The starting design was a helical minibinder of 75 residues that lay with its second and third helices against the target, an outer membrane lipoprotein BamD-like domain-containing protein from unclassified Bacteroidota.

Target sequence: MKKITLYFLIFLVISMISCSEKNNSAGKEKLLQSINNMEKELFSDPNVSVTADVANKAVLLYSQFVNENPNDSLAAGFLFKSAEMFRAVNNGNNAIKYYQRIIDEYPASPKVPVSIFLMAFVYENTLMDMRKAKEFYQLYLTKYPDGEFAKDAAVLIENLGKSPEELIKSFEDSANTDKTV

Starting binder sequence: DEASVIEILLAIIERLERAAGEESDAERIRKVLRYASKFSYFYRRSVDVPNNEEFEKLDKRLKRVALKIMFKVDD

The two are predicted to dock like this:
């Protein structure tokens, strides 16, 4: 009688865990499908505009995934896509917010170095905050002296506040010496 | 003149659209940032252009293709 009751309780717990995990897995798969469909629609027609409304709707889906699946390996990538959506529509403050979330919530993610670099770029080019731009380019150099953007960060620090013509010249000079073009 | 600037802006966009494929993530990001800076340079120099609607279409197209590239950075 005690053994039968214990097996019944264990079976109930296993069943509840399995049912909960199955529902979470199905919900996650449905949300991923909604995200994939939204991205397909967005990028299938070259005449579709990326507006603030489009960006906000996309970020709602990405944020839902991250909030419901914070430990999923895709979560940092969806925060990165959220930041990029806001950068694309010139919403620098929200772009910075989402890059910062990657740094704070996913410090081991390979997206962290590029997020620091792109925060500096947004401060420089969208928010026109040269002090913050220098701060984040320098942070990148300090943390990642051999990182893929280290040379770019050093050049961009040197070019802070330059006109668009001067900035384009600096990129062309760097590309010619670095063969990255 | 307006036609020449539009052709330059279109060429910038088309080059960025062709920059798909085998490049590293860092190279893709550099291209996005570089071509966006070139576009912004020529766009601002066209402040006297009478047809802002055409330049706005090109700007939207650039933003879209740049976003598409950045979304593929880790694929």
């Amino acid at each position: 009688m005690k053994k039968i009751t214990l097996y019944f309780l264990i079976f109930l717990v296993i069943s509840m865990i399995s049912c909960s995990e199955k529902n979470n897995s199905a919900g996650k798969e449905k949300l991923l499908q909604s995200i994939n469909n939204m991205e397909k629609e967005l990028f299938s027609d070259p005449n579709v505009s990326v507006t603030a409304d489009v960006a906000n709707k996309a970020v709602l889906l990405y944020s839902q995934f991250v909030n419901e699946n914070p430990n999923d390996s895709l979560a940092a990538g969806f925060l990165f896509k959220s930041a990029e959506m806001f950068r694309a529509v010139n919403n620098g403050n929200n772009a910075i917010k989402y890059y910062q979330r990657i740094i704070d919530e996913y410090p081991a993610s390979p997206k962290v170095p590029v997020s620091i670099f792109l925060m500096a770029f947004v401060y420089e080019n969208t928010l026109m905050d040269m002090r913050k731009a220098k701060e984040f380019y320098q942070l990148y150099l300090t943390k990642y002296p051999d990182g893929e953007f280290a040379k770019d960060a050093a050049v961009l620090i040197e070019n802070l506040g330059k006109s668009p013509e001067e900035l384009i010249k600096s990129f062309e000079d760097s590309a010619n010496t670095d063969k990255t073009v | 003149d307006e036609a020449s600037v539009i052709e330059i802006l279109l060429a910038i966009i088309e080059r960025l659209e062709r920059a798909a494929g085998e490049e590293s993530d860092a190279e893709r990001i550099r291209k996005v940032l570089r071509y966006a800076s070139k576009f912004s340079y020529f766009y601002r120099r066209s402040v006297d252009v009478p047809n802002n609607e055409e330049f706005e279409k090109l700007d939207k197209r650039l933003k879209r293709v740049a976003l598409k590239i950045m979304f593929k950075v880790d694929d």

On helix 3, binder L67 and F71 rested on a largely hydrophobic patch around target F43 and M85, while binder R64 hydrogen-bonded to the nearby target backbone. Helix 2 ran past target F149, F121 and I168, with salt bridges from binder R30 to target D152 and from binder K38 to target E172. All structures and outcomes described here are computed predictions, untested by experiment. Each trial altered the working design, meaning the best design so far, and only improvements were carried forward.

In the first trial, once I29N, R34Y and M70I were made, the binder was predicted to grip the target far more loosely than the starting design. The original residues had touched target F149, F171 and E84, respectively, but the variant could not be placed reliably. Setting polar asparagine against an aromatic ring may have been costly, although no substitution could be singled out.

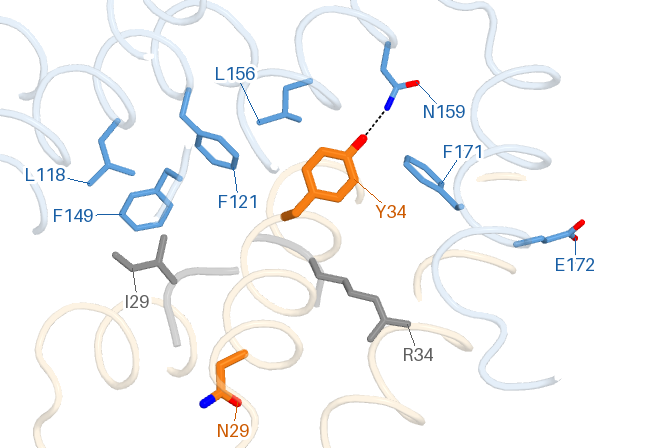
R34Y and I29N near target F121, F149 and F171, with old side chains in gray, new ones in orange and target residues in blue. Throughout, dashed lines are the polar contacts of just the one model drawn; some don't hold up in repeat predictions, and the text doesn't count them.

The A26L and D74K form of the binder was predicted to hold less tightly. Binder A26 had fitted against target E148 and F149, whereas leucine found no lasting partner and the binder shifted, suggesting limited room at this point on helix 2. Binder loop position 74 only grazed target K111 with either side chain.

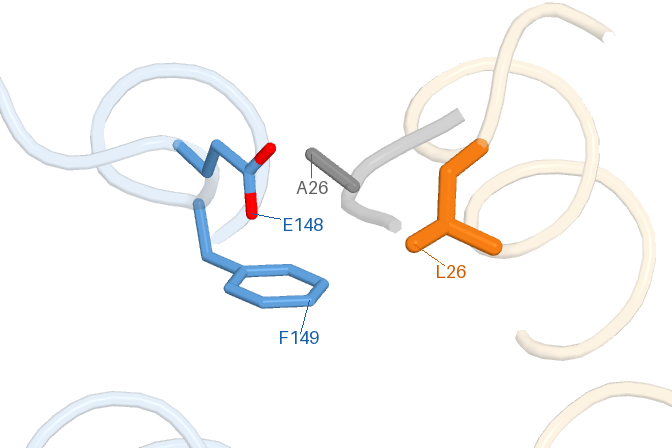
A26L beside target E148 and F149.

The third trial made a single substitution, L67K, and the computed outcome was a steep decline in binding. The leucine on helix 3 had nestled among target F43, V50, E84, M85 and A88; with lysine, no dependable binding arrangement emerged. Burying a charge among mostly nonpolar side chains probably cost more than the neighbouring glutamate could repay.

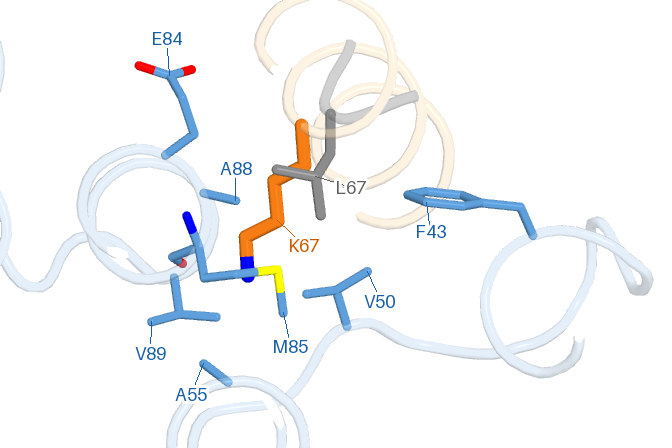
L67K, laid onto the working design's pose, among target F43, V50, E84, M85 and A88.

Under the V32Q variant, interaction with the target was expected to be essentially unaffected. The valine on helix 2 had only brushed target R87, and glutamine formed a hydrogen bond to it. However, the binder shifted, and its Y41 left target P164 and E165. The new bond may have been offset by such rearrangements, or may merely have replaced bonds to water.

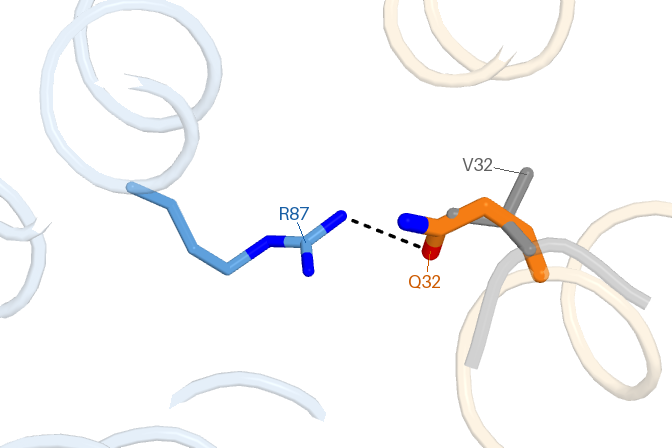
V32Q beside target R87.

With R64H and V73E in place, the modelled grip was looser than that of the working design. On helix 3, histidine kept the arginine's hydrogen bonds to the backbone of target L42 and D45, but lost the bond to F43 and the contact with V50. Its shorter reach was a plausible cause, though the binder's loop also lost a faint contact between position 73 and target K111.

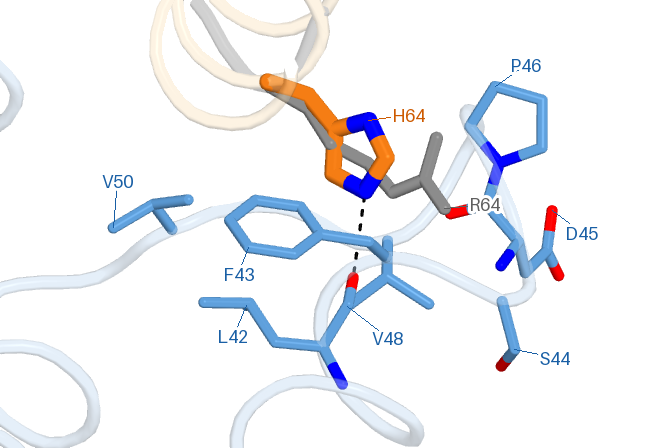
R64H with target L42, F43, D45 and V50.

The form carrying K63R and F71L was predicted to grip about as tightly as the working design. Binder K63 had simply leaned on target A88, whereas arginine added hydrogen bonds to N90 and the backbone of R87 and A88. Further along helix 3, binder L71 kept target F43, K81 and M85 but lacked the phenylalanine's reach to E39 and Y62. The individual effects could not be separated, and the pair was not retained.

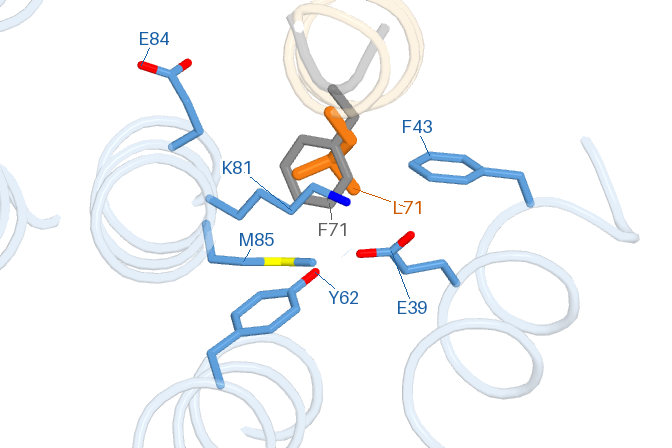
F71L among target E39, F43, Y62, K81 and M85.

The seventh trial introduced F42Y and R64K, and the predicted outcome for binding was an improvement. Binder F42 on helix 2 had lacked a regular partner, but tyrosine, with its added hydroxyl, hydrogen-bonded to target E172. Binder K64 bonded to the backbone of target L42, D45 and V48, exchanging the arginine's bond to F43 for V48; a compact ammonium group is well suited to clustered carbonyl oxygens. Either substitution could have supplied the gain, and both entered the working design.

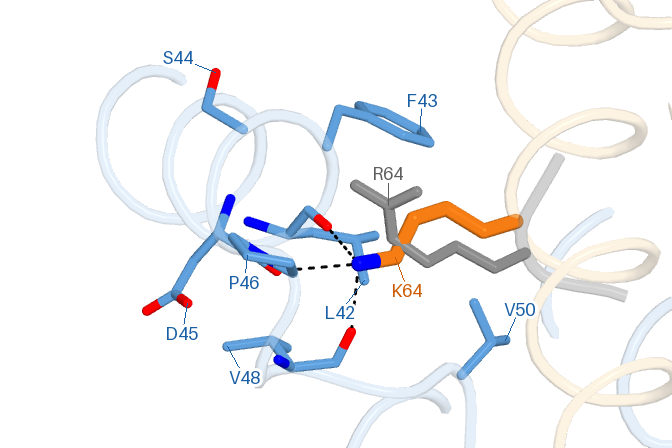
R64K with target L42, F43, D45 and V48.

Under the variant combining S4Y, I29L and K68W, the modelled interaction was disfavoured relative to this new working design. Binder position 4 on helix 1 stayed out of the interface. Binder L29 kept target F149 and added V114, and binder W68 lay against target F43 as the lysine had. The pose shifted and binder A26 lost target F149, but the contacts gave no clear explanation for the decline.

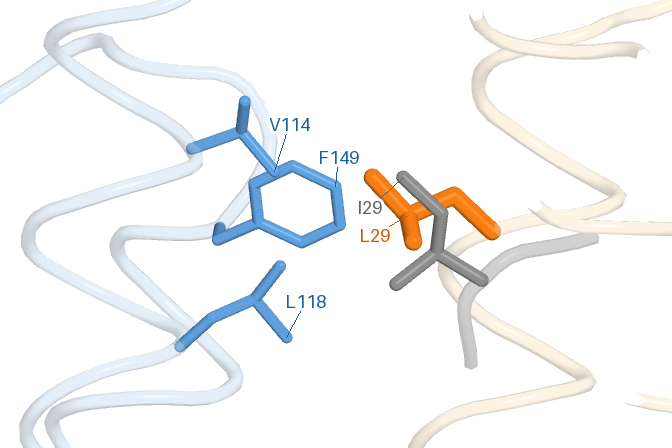
I29L with target V114, L118 and F149.

Once R30Y, Y42D and M70E were made, the binder was expected to hold far more loosely. It adopted a different pose, in which binder Y30 touched target F149 without the arginine's salt bridge to D152 or bond to the E148 backbone. Binder D42 met target P164 instead of bonding to E172, and binder E70 put a negative charge beside target E84. Together, the substitutions probably made the binder too negative for these acidic surroundings.

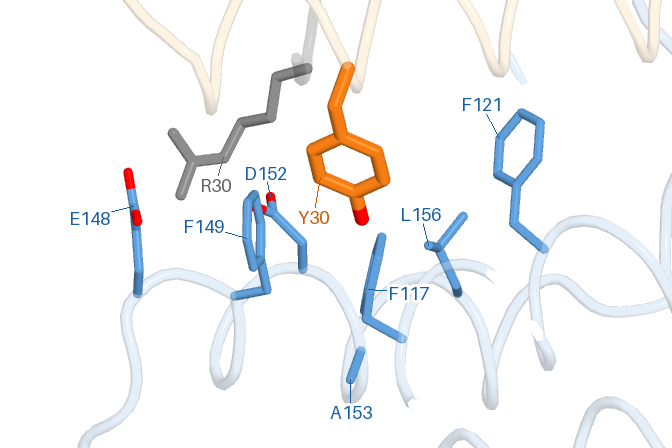
R30Y near target E148, F149 and D152.

The S4M, R30G and F71R form was predicted to grip much less tightly, and its position on the target was uncertain. Binder S4 had made no stable contact, so the other substitutions were likelier causes. Glycine removed the side chain that paired with target D152 and may have destabilised helix 2, while arginine brought charge to the site beside target F43 and M85.

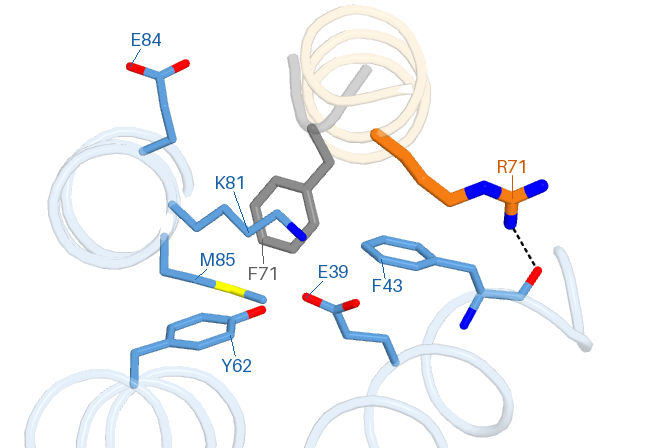
F71R with target F43, Y62, K81 and M85.

The eleventh trial paired I8N with F71K, and the result was a large decline in predicted binding. No reliable complex was obtained. Lysine presumably suited the surface around target F43 and M85 poorly compared with phenylalanine. However, binder I8, which had no persistent target contact, may have helped helix 1 pack within the binder itself.

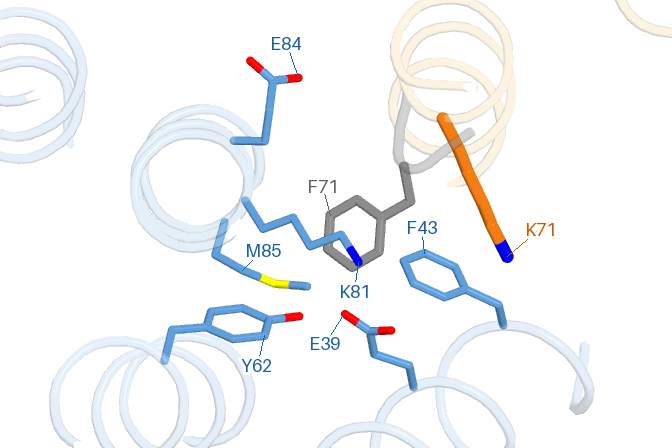
F71K with target F43, Y62, K81 and M85.

With E7D and M70F, interaction with the target was computed to be disfavoured. Binder position 7 remained outside the interface. On helix 3, the phenylalanine kept the methionine's contact with target E84 and also touched F80 and L118, but the binder moved and its A26 lost target F149. A rigid ring may have gained local packing at the expense of the fit elsewhere, although aspartate could also have weakened helix 1.

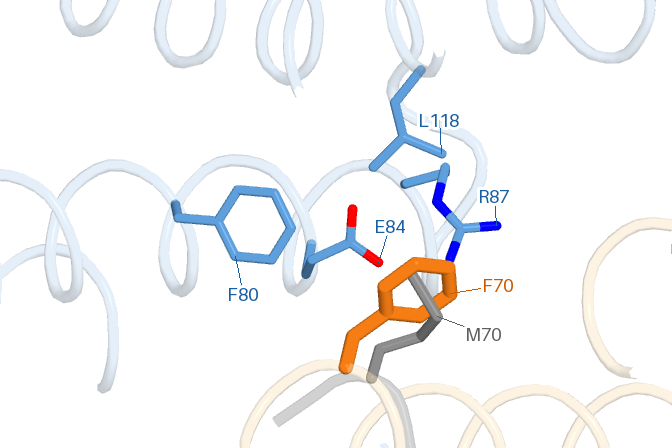
M70F with target F80, E84, R87 and L118.

After L67N, K68F and V73Q were introduced, the predicted grip was far looser than that of the working design. Binder L67 and K68 had both rested on target F43, and the backbone of binder V73 had bonded to target K111; the variant had no trustworthy placement. Given the result for L67K alone, a polar residue in the leucine's hydrophobic site was the likeliest cause.

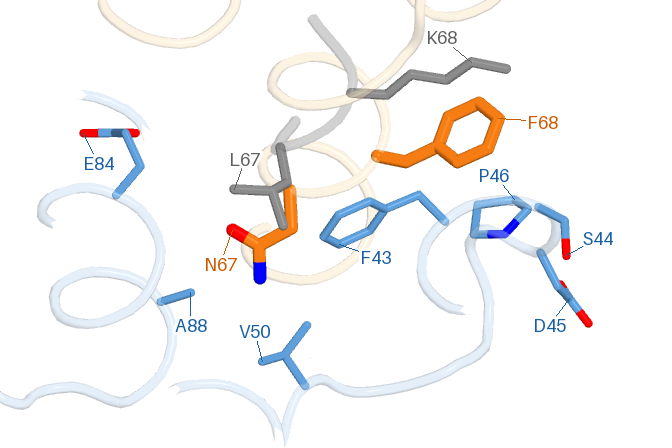
L67N and K68F near target F43, V50, E84 and A88.

The S4K and Y41F form was expected to hold about as tightly as the working design. Binder position 4 again had no regular partner. On helix 2, Y41 had lain against target E165 and I168, and phenylalanine did not maintain these contacts, which suggested that they contributed little in this design.

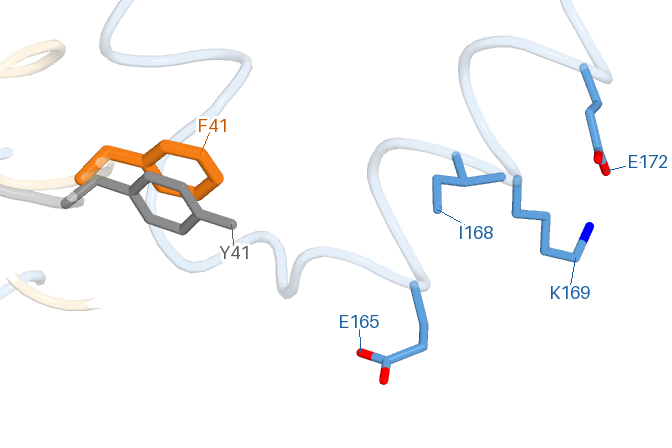
Y41F near target E165 and I168.

The fifteenth trial combined I29M, K63W and L67F, and computed binding declined sharply. Binder I29 had touched target F149, while binder K63 and L67 had both met target V50. The variant could not be positioned with confidence. All the replacements were hydrophobic, so shape may have been the obstacle, particularly with bulky rings on successive turns of helix 3.

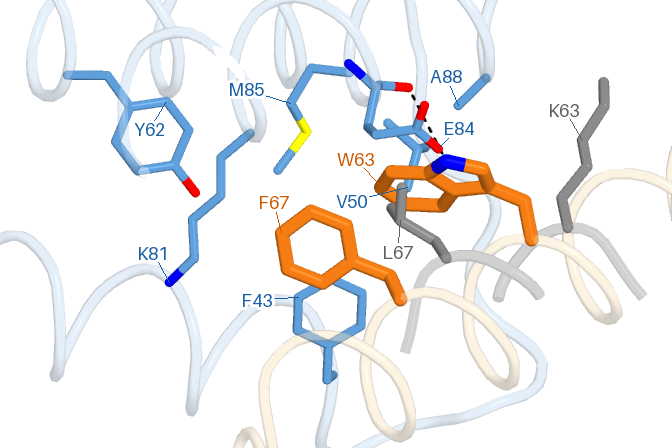
L67F and K63W near target F43, V50, M85 and A88.

Under F71L alone, interaction with the target was predicted to be favoured, and the substitution joined the working design. Leucine kept target F43 and K81, gave up E39, Y62 and M85, and met E84, while binder K64 gained contact with target V50. A smaller nonpolar side chain may have let helix 3 settle more comfortably. The same substitution had brought no net gain alongside K63R in the starting design, so its benefit apparently depended on the surrounding sequence.

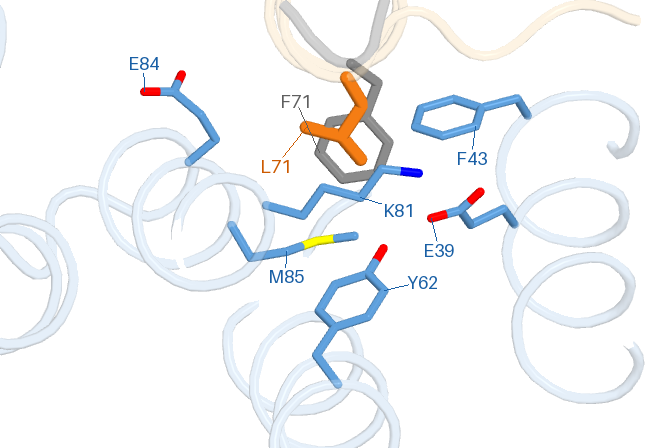
F71L with target F43, K81, E84 and M85.

Once L33V, R34K and R61M were made, the binder was predicted to grip more tightly than the working design, and all were kept. On helix 2, valine retained target F121 but lost L118, and lysine gave up the arginine's slight contact with target S174. Binder position 61 had no stable partner before or after. The pose shifted, bringing binder A36, R44 and K63 against target F121, M128 and A88, respectively. The smaller valine may have allowed this reseating, but its contribution was not isolated.

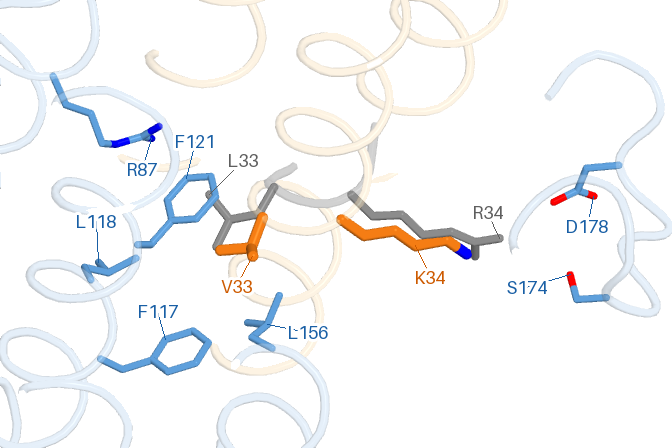
L33V and R34K near target L118, F121 and S174.

That variant was the best design overall, carrying L33V, R34K, F42Y, R61M, R64K and F71L. Its interface was modelled with confidence, and its predicted binding was far better than that of the starting design.

Final binder sequence: DEASVIEILLAIIERLERAAGEESDAERIRKVVKYASKFSYYYRRSVDVPNNEEFEKLDKMLKKVALKIMLKVDD

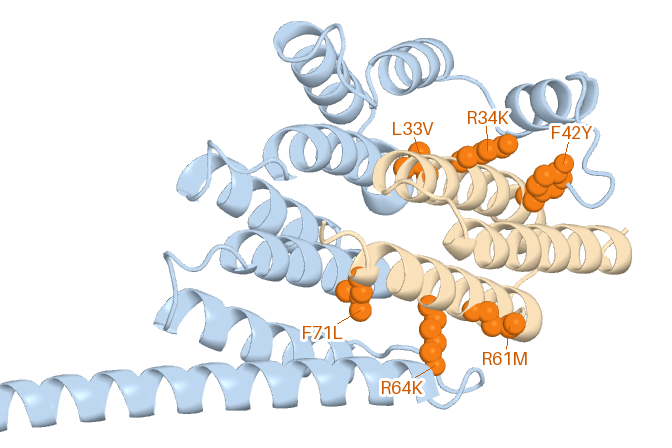
The whole final complex, with the target in pale blue, the binder in pale orange and side chains that differ from the start as orange spheres.

Taken together, the predictions favoured a binder that covered the target's F43 and M85 patch with moderately sized nonpolar side chains, namely leucines at binder positions 67 and 71. Beside them, the best design used lysine at 64 to reach the target's backbone carbonyls. Along helix 2, it set compact nonpolar residues at 26, 29, 33 and 36 against target F149 and F121, and matched target D152 and E172 with arginine at 30 and tyrosine at 42. The evidence was most direct for positions 67 and 71, since the other preferences rested on combined substitutions or on contacts alone.

The predictions argued against charged or polar residues at binder positions 67 and 71 and, less directly, against removing binder R30, placing an acid opposite target E84, or adding bulk at binder positions 26, 67 and 70. An extra contact or hydrogen bond did not reliably improve predicted binding, and the favoured side chains appeared to be those that let both helices sit against the target together.